# Side-chain changes at the interface of a minibinder and a GspE N-terminal domain protein

The surface covered by the binder runs along a target helix with exposed leucines, between a largely hydrophobic patch and a C-terminal loop. It belongs to a type II secretion system protein GspE N-terminal domain-containing protein from Candidatus Melainabacteria bacterium. All structures and binding effects described here are computed, not measured.

Target sequence: MTEIDDNDTSDSVRLAELLTEAGYISQKDIDEAMQIGKETGMRVGRVLIVSGWLSENQLVAAVKAQTLVNNGKISRGAAVRALKIADEKELSFDSALQKMTATRLQALVKVDTRS

Starting binder sequence: SKREAERQREKKELIASLKGDIETLKQQIEKYRKLGYMPVVEATKRALKIFQDALADVENNNLSIAQIDATGVSIFNHAEALGAFVEAYVKAQQ

This is the structural model for those sequences.
Amino acid sequence: MTEIDDNDTSDSVRLAELLTEAGYISQKDIDEAMQIGKETGMRVGRVLIVSGWLSENQLVAAVKAQTLVNNGKISRGAAVRALKIADEKELSFDSALQKMTATRLQALVKVDTRS
Amino acid sequence: SKREAERQREKKELIASLKGDIETLKQQIEKYRKLGYMPVVEATKRALKIFQDALADVENNNLSIAQIDATGVSIFNHAEALGAFVEAYVKAQQ
Repeated sequence: MTEIDDNDTSDSVRLAELLTEAGYISQKDIDEAMQIGKETGMRVGRVLIVSGWLSENQLVAAVKAQTLVNNGKISRGAAVRALKIADEKELSFDSALQKMTATRLQALVKVDTRS
Repeated sequence: SKREAERQREKKELIASLKGDIETLKQQIEKYRKLGYMPVVEATKRALKIFQDALADVENNNLSIAQIDATGVSIFNHAEALGAFVEAYVKAQQ
């Protein structure tokens, strides 16, 4: 798989990595979507939505996460965690990040300093 | 409009989040001050100022959706950096 056809090139590869790491879709299903895209002329992202393998909300969240990682705004690990939270709790990507912020700060209040 | 309603919703959510975070940071300052972990206290005070300034900006200015999102990302990064520092410092004291 060399690209997901929404902007072409290396960004498309990173999108597939975020999708699989977040558990939104398997690599096998992405590979199949790429084949379907070749056969039909459809962009792979559209194939994923039409097939029902990915919801529009999942795609929007993944693209936003990819942009933030590629621009150096958040780490890849944080992006994957936020995508998992957004999917699990049916939140926007931004609300998932807000929840992660709150969770991080609350954990620091509870750190056991006697052990 | 739909876009204006979304902007107001995102603004309200960020404000509520910031207020909760500020309360949490104040609790952290008190905890670590009592323990004498002054480097943690000072780092947390700096984060508190940043979160308070962000809250004031969101409340007092007409921020675009992109500016609201950017503020949230900035706050997230500060929380992660503070967390890493505090965890490392506390571990080193043990």

The binder has 94 residues and three helices. Helix 1 follows the target from S95 to T113, and helix 2 contributes F51. Helix 3 sets F76 in the hydrophobic patch and pairs E80 and E87 with target R104. Each mutant is made from, and compared with, the best design so far.

## Polar contacts of helices 1 and 3

E13V + T24I + N77I + L82I greatly reduces predicted binding relative to the starting design. Binder positions 13, 24 and 77 lose their hydrogen bonds to target S95, Q106 and the K73 backbone, respectively, while position 82 stays peripheral. Binder I24 gains contact with target A102, but the added nonpolar surface apparently does not compensate.

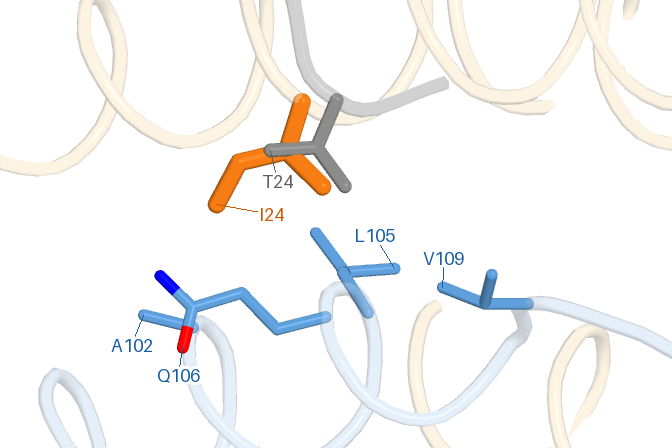
T24I beside target A102, L105, Q106 and V109, with the old side chain gray, the new one orange and target residues blue. Only one of the repeated predictions is pictured each time, with dashes for its possible hydrogen bonds; the description keeps to bonds found in a majority of the models.

With E13Y + D21E + G83A + Q94F, predicted binding is sharply reduced. In the starting design, binder E13 and Q94 hydrogen-bond to target S95 and the D112 backbone, and D21 lies against target L105. The mutant cannot be placed reliably on the target, so its contacts offer no explanation.

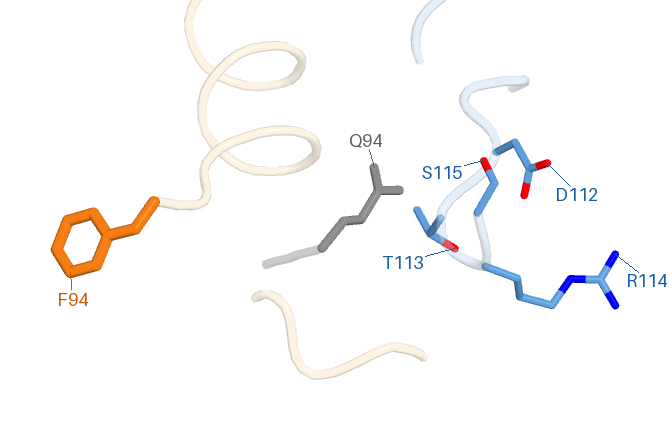
Q94F, superimposed on the earlier design's pose, near target D112, T113, R114 and S115.

E13Y + Q27Y + F76M + E80Y also reduces predicted binding greatly, leaving no dependable model of the complex. The binder gives up the ring that rests on target I74, A78, L97 and M100, along with a carboxylate paired with target R104. Either loss could matter, as could the helix 1 changes.

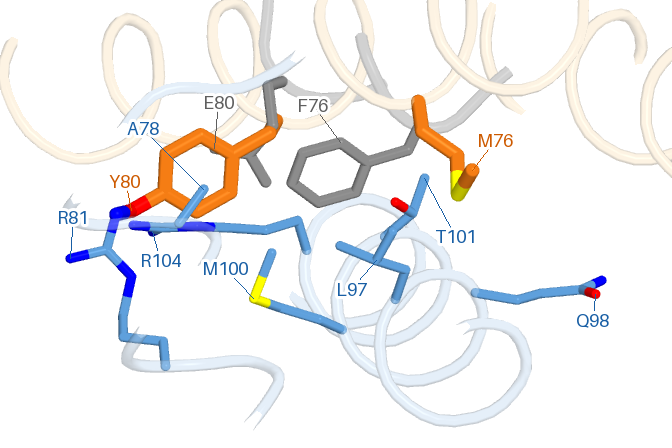
F76M and E80Y with target A78, L97, M100 and R104.

Predicted binding is reduced by D21E + E80D. The longer binder E21 reaches target T101 and A102 and hydrogen-bonds to the A102 backbone. The shorter D80 keeps the salt bridge to target R104 but no longer lies along its side chain. Added contacts alone thus do not ensure a better prediction.

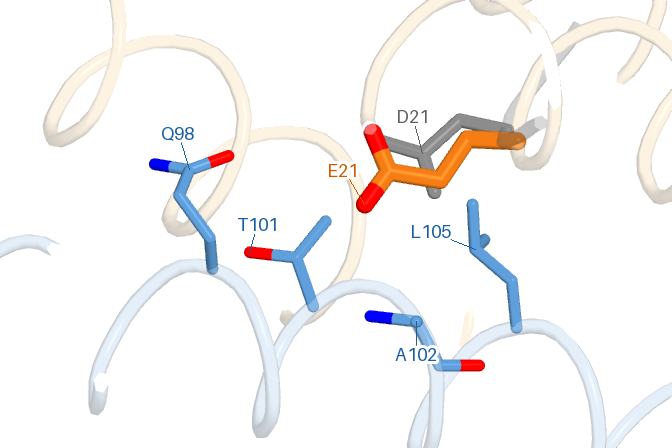
D21E with target Q98, T101, A102 and L105.

## Around target R104, L105 and L108

L25H + Q28I improves predicted binding and becomes the best design so far. Binder H25 touches target L105 as the leucine did, while I28 spans target L105 and L108, where glutamine met only L108. Binder L82 also gains contact with L108 as E87 loses it. A branched hydrocarbon plausibly suits these leucines, although neither change is tested alone.

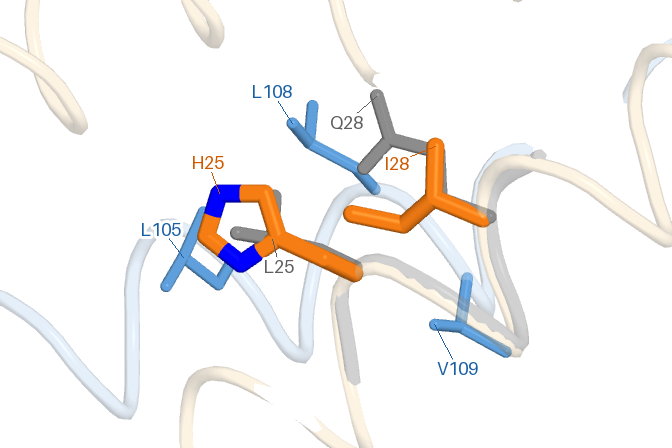
Q28I and L25H beside target L105, L108 and V109.

For E13K + E87K, predicted binding is reduced. Binder position 13 loses its hydrogen bond to target S95 and most of its contact with Q98. At binder position 87, a positive charge near target R104 replaces the salt bridge, so repulsion may contribute.

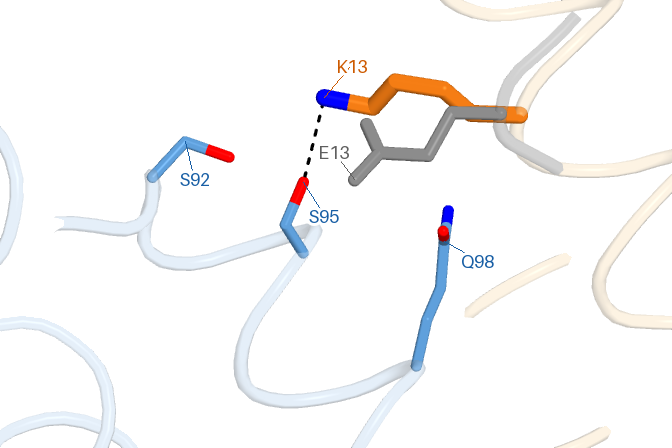
E13K near target S92, S95 and Q98.

G83S + E87L leaves predicted binding essentially unchanged and is not kept. Binder S83 rests against target R104 and L108, which glycine only grazed, and L87 exchanges the R104 salt bridge for contact with L108. The new packing may offset the lost ion pair.

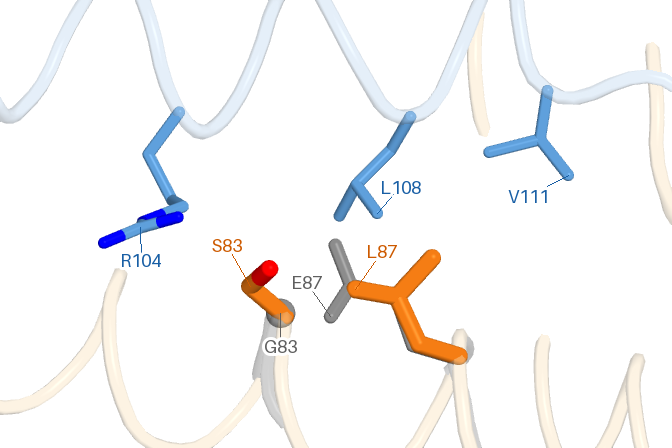
G83S and E87L with target R104, L108 and V111.

A large reduction in predicted binding follows S17Q + Q27D + I28F + E80D. No reliable bound arrangement emerges. Phenylalanine may be too bulky for the space binder I28 fills against target L105 and L108, but the changes facing target Q98, V109 and R104 cannot be excluded.

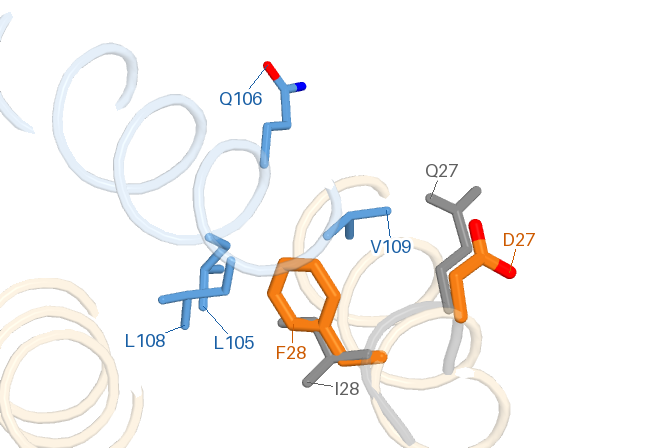
I28F and Q27D, overlaid on the earlier design's pose, with target L105, Q106, L108 and V109.

## The target loops and the interface rim

Y32W + E80D + A84V + E87R has little effect on predicted binding and is not retained. Binder W32 preserves the hydrogen bond to the target L108 backbone and adds contact with V111 and T113. However, binder L35 loses target T113, V90 loses target V111, and R87 has no stable partner in place of target R104. These gains and losses may cancel.

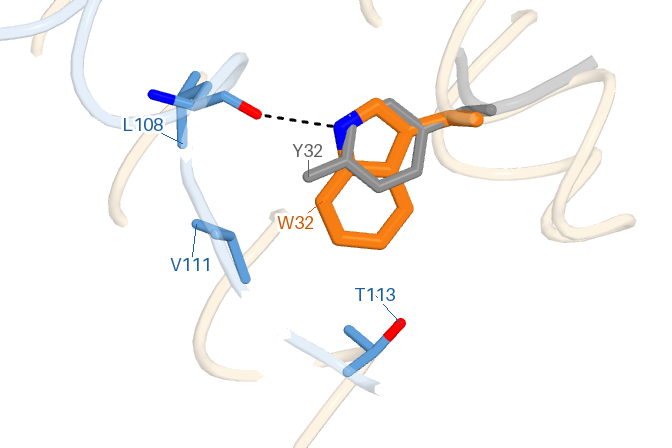
Y32W beside target L108, V111 and T113.

Predicted binding is about the same with E10L + L35A + F76Y + N77R, so none is carried forward. Binder L10 removes a negative charge near target D94, and A35 largely withdraws from target T113. Binder Y76 keeps the hydrophobic partners of phenylalanine, while R77 hydrogen-bonds to the backbone of target G72 as well as K73. The patch appears to accept tyrosine.

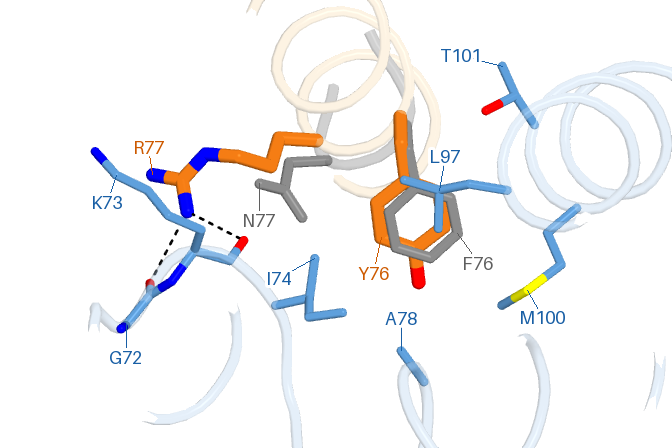
F76Y and N77R with target G72, K73, I74, A78, L97 and M100.

E13N + L14A leaves predicted binding roughly unchanged and is set aside. Both shorter binder side chains retreat from target Q98, and the hydrogen bond to target S95 disappears. That bond therefore seems dispensable, and its loss is unlikely by itself to explain the earlier reductions involving position 13.

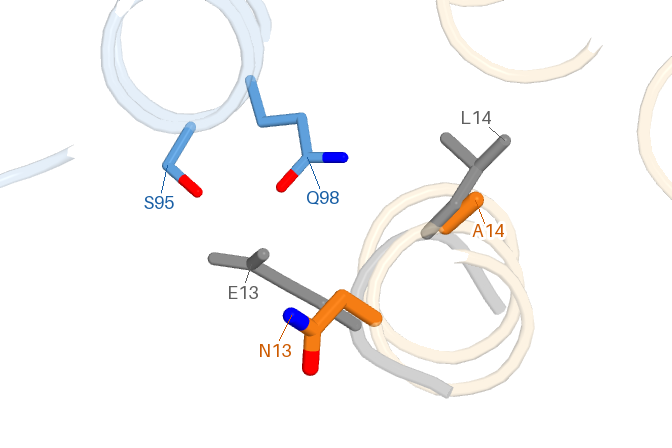
E13N and L14A near target S95 and Q98.

With E10D + A84I, predicted binding hardly moves, and the best design so far stands. Binder D10 no longer holds a like charge close to target D94, while I84 only brushes target R104, as alanine did. Both positions seem peripheral.

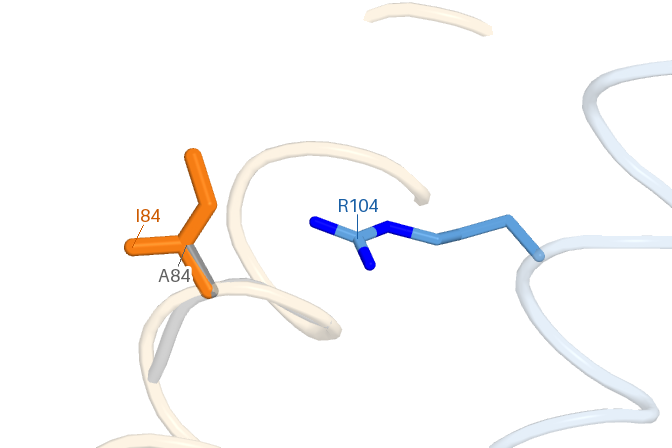
A84I beside target R104.

## The hydrophobic patch and the central target helix

F76H + G83S reduces predicted binding. Binder H76 retains target L97 and M100 and hydrogen-bonds to T101, but loses I74 and A78. Binder S83 settles against target L108. Because G83S is tolerated alongside E87L, the smaller, more polar ring at position 76 is the likelier cause.

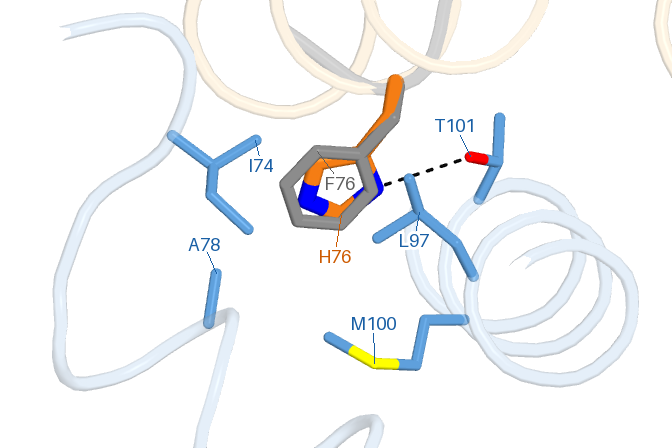
F76H with target I74, A78, L97, M100 and T101.

Predicted binding is greatly reduced in L14E + D21Q + I75Y + E80M. Binder M80 still touches target R104 but cannot form the salt bridge, and Y75 remains marginal. Binder Q21 reaches target T101, A102 and the Q98 backbone, while binder positions 13, 14 and 17 lose contacts with target S95 or Q98. Both the missing ion pair and a disturbed helix 1 are plausible causes.

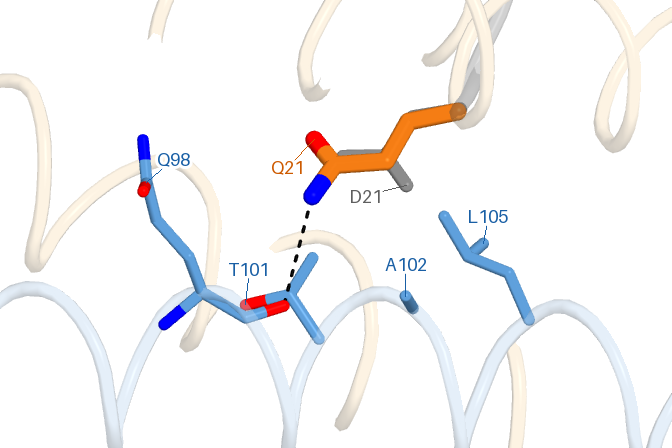
D21Q beside target Q98, T101, A102 and L105.

With H25L + F76Y + A81K + E87L, predicted binding is improved, and all four changes enter the best design so far. Binder L87 trades the salt bridge to target R104 for packing against L108 and V111, and binder I28 extends to target V109. Binder L25 and Y76 keep the partners of the residues they replace, and position 81 still makes no lasting contact. Broader hydrophobic coverage may explain the gain, but E87L and F76Y each also occur in mutants with unchanged predictions, so the credit belongs to the combination.

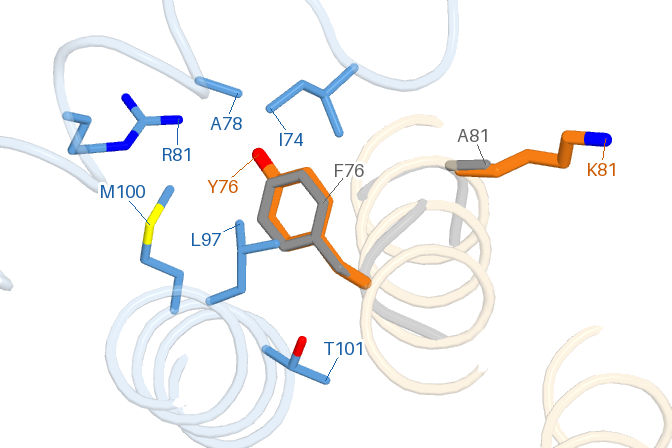
F76Y and A81K with target I74, A78, R81, L97 and M100.

D21A + A92K makes no appreciable difference to predicted binding and is not kept. Binder A21 gives up most of the contact with target L105, and position 92 remains without a stable partner. Aspartate thus seems unnecessary at position 21, although every mutant with a longer side chain there fares worse.

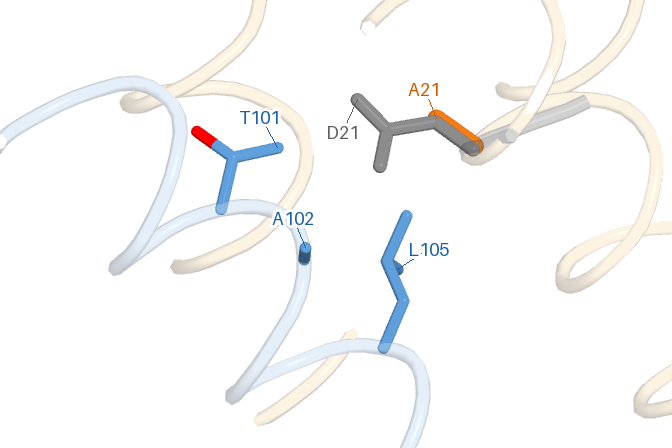
D21A near target T101, A102 and L105.

Predicted binding stays about level with L25F + E80D, which is not adopted. Binder F25 takes over the leucine's contact with target L105. Binder D80 preserves the salt bridge to target R104 and adds a hydrogen bond from its own backbone. The shorter acid appears tolerable, which points tentatively to D21E in the reduction seen with D21E + E80D.

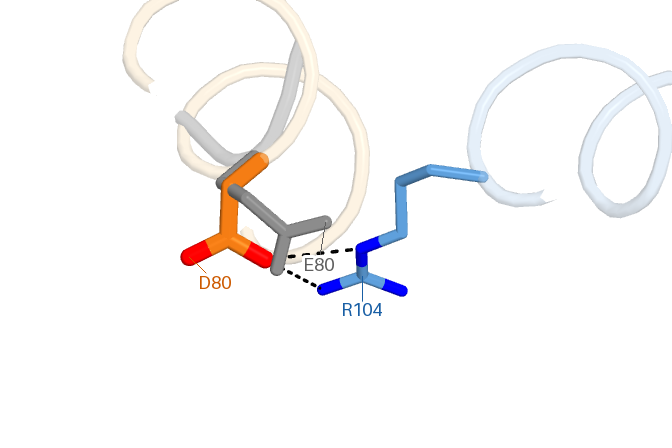
E80D beside target R104.

Y76W + G83F leaves predicted binding effectively unchanged and is not carried forward. Binder W76 loses target I74 but gains T101 and R104. Binder F83 lies against target R104 and L108, which glycine scarcely reached, while binder L87 loses L108. The larger rings seem to redistribute the packing without net benefit.

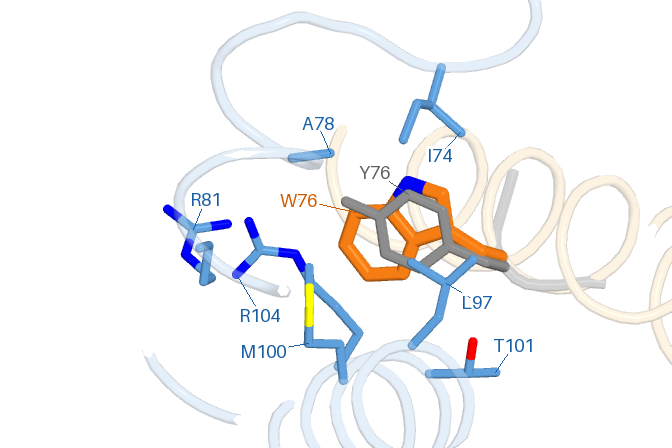
Y76W with target I74, A78, L97, M100, T101 and R104.

## The whole interface

The best design overall comes from H25L + F76Y + A81K + E87L. Since position 25 returns to leucine, it differs from the start by Q28I + F76Y + A81K + E87L. Its predicted binding is greatly improved over the starting design, and its interface is modelled with confidence.

Final binder sequence: SKREAERQREKKELIASLKGDIETLKQIIEKYRKLGYMPVVEATKRALKIFQDALADVENNNLSIAQIDATGVSIYNHAEKLGAFVLAYVKAQQ

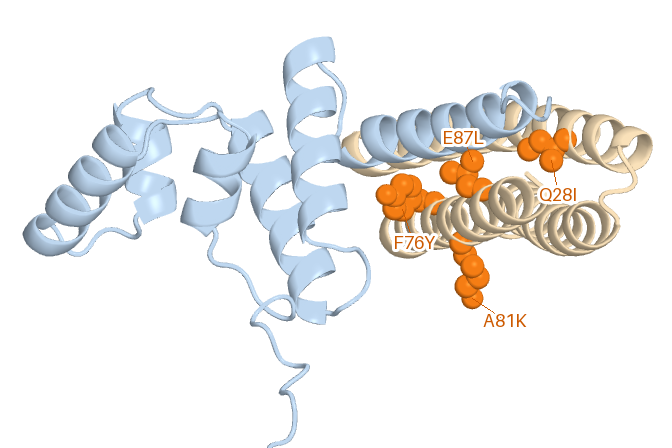
The final complex, with the target pale blue, the binder pale orange and side chains that differ from the start as orange spheres.

The predictions favor a continuous aliphatic surface over target L105, L108, V109 and V111, supplied by binder L25, I28, L82, V86, L87 and V90. Binder K31 and Y32 border this surface with hydrogen bonds to the target backbone. Binder position 76 is best served by a large aromatic ring against target A78, L97 and M100, with phenylalanine, tyrosine and tryptophan all accommodated. At binder position 80, the predictions favor glutamate or aspartate paired with target R104, whereas the second salt bridge from position 87 is expendable.

The predictions disfavor mutants carrying histidine or methionine at binder position 76, an uncharged residue at 80, glutamate or glutamine at 21, phenylalanine at 28, or lysines at both 13 and 87. They also disfavor replacing several hydrogen-bonding residues with hydrophobic ones at once. Because every mutant combines changes, these preferences for individual positions remain inferences.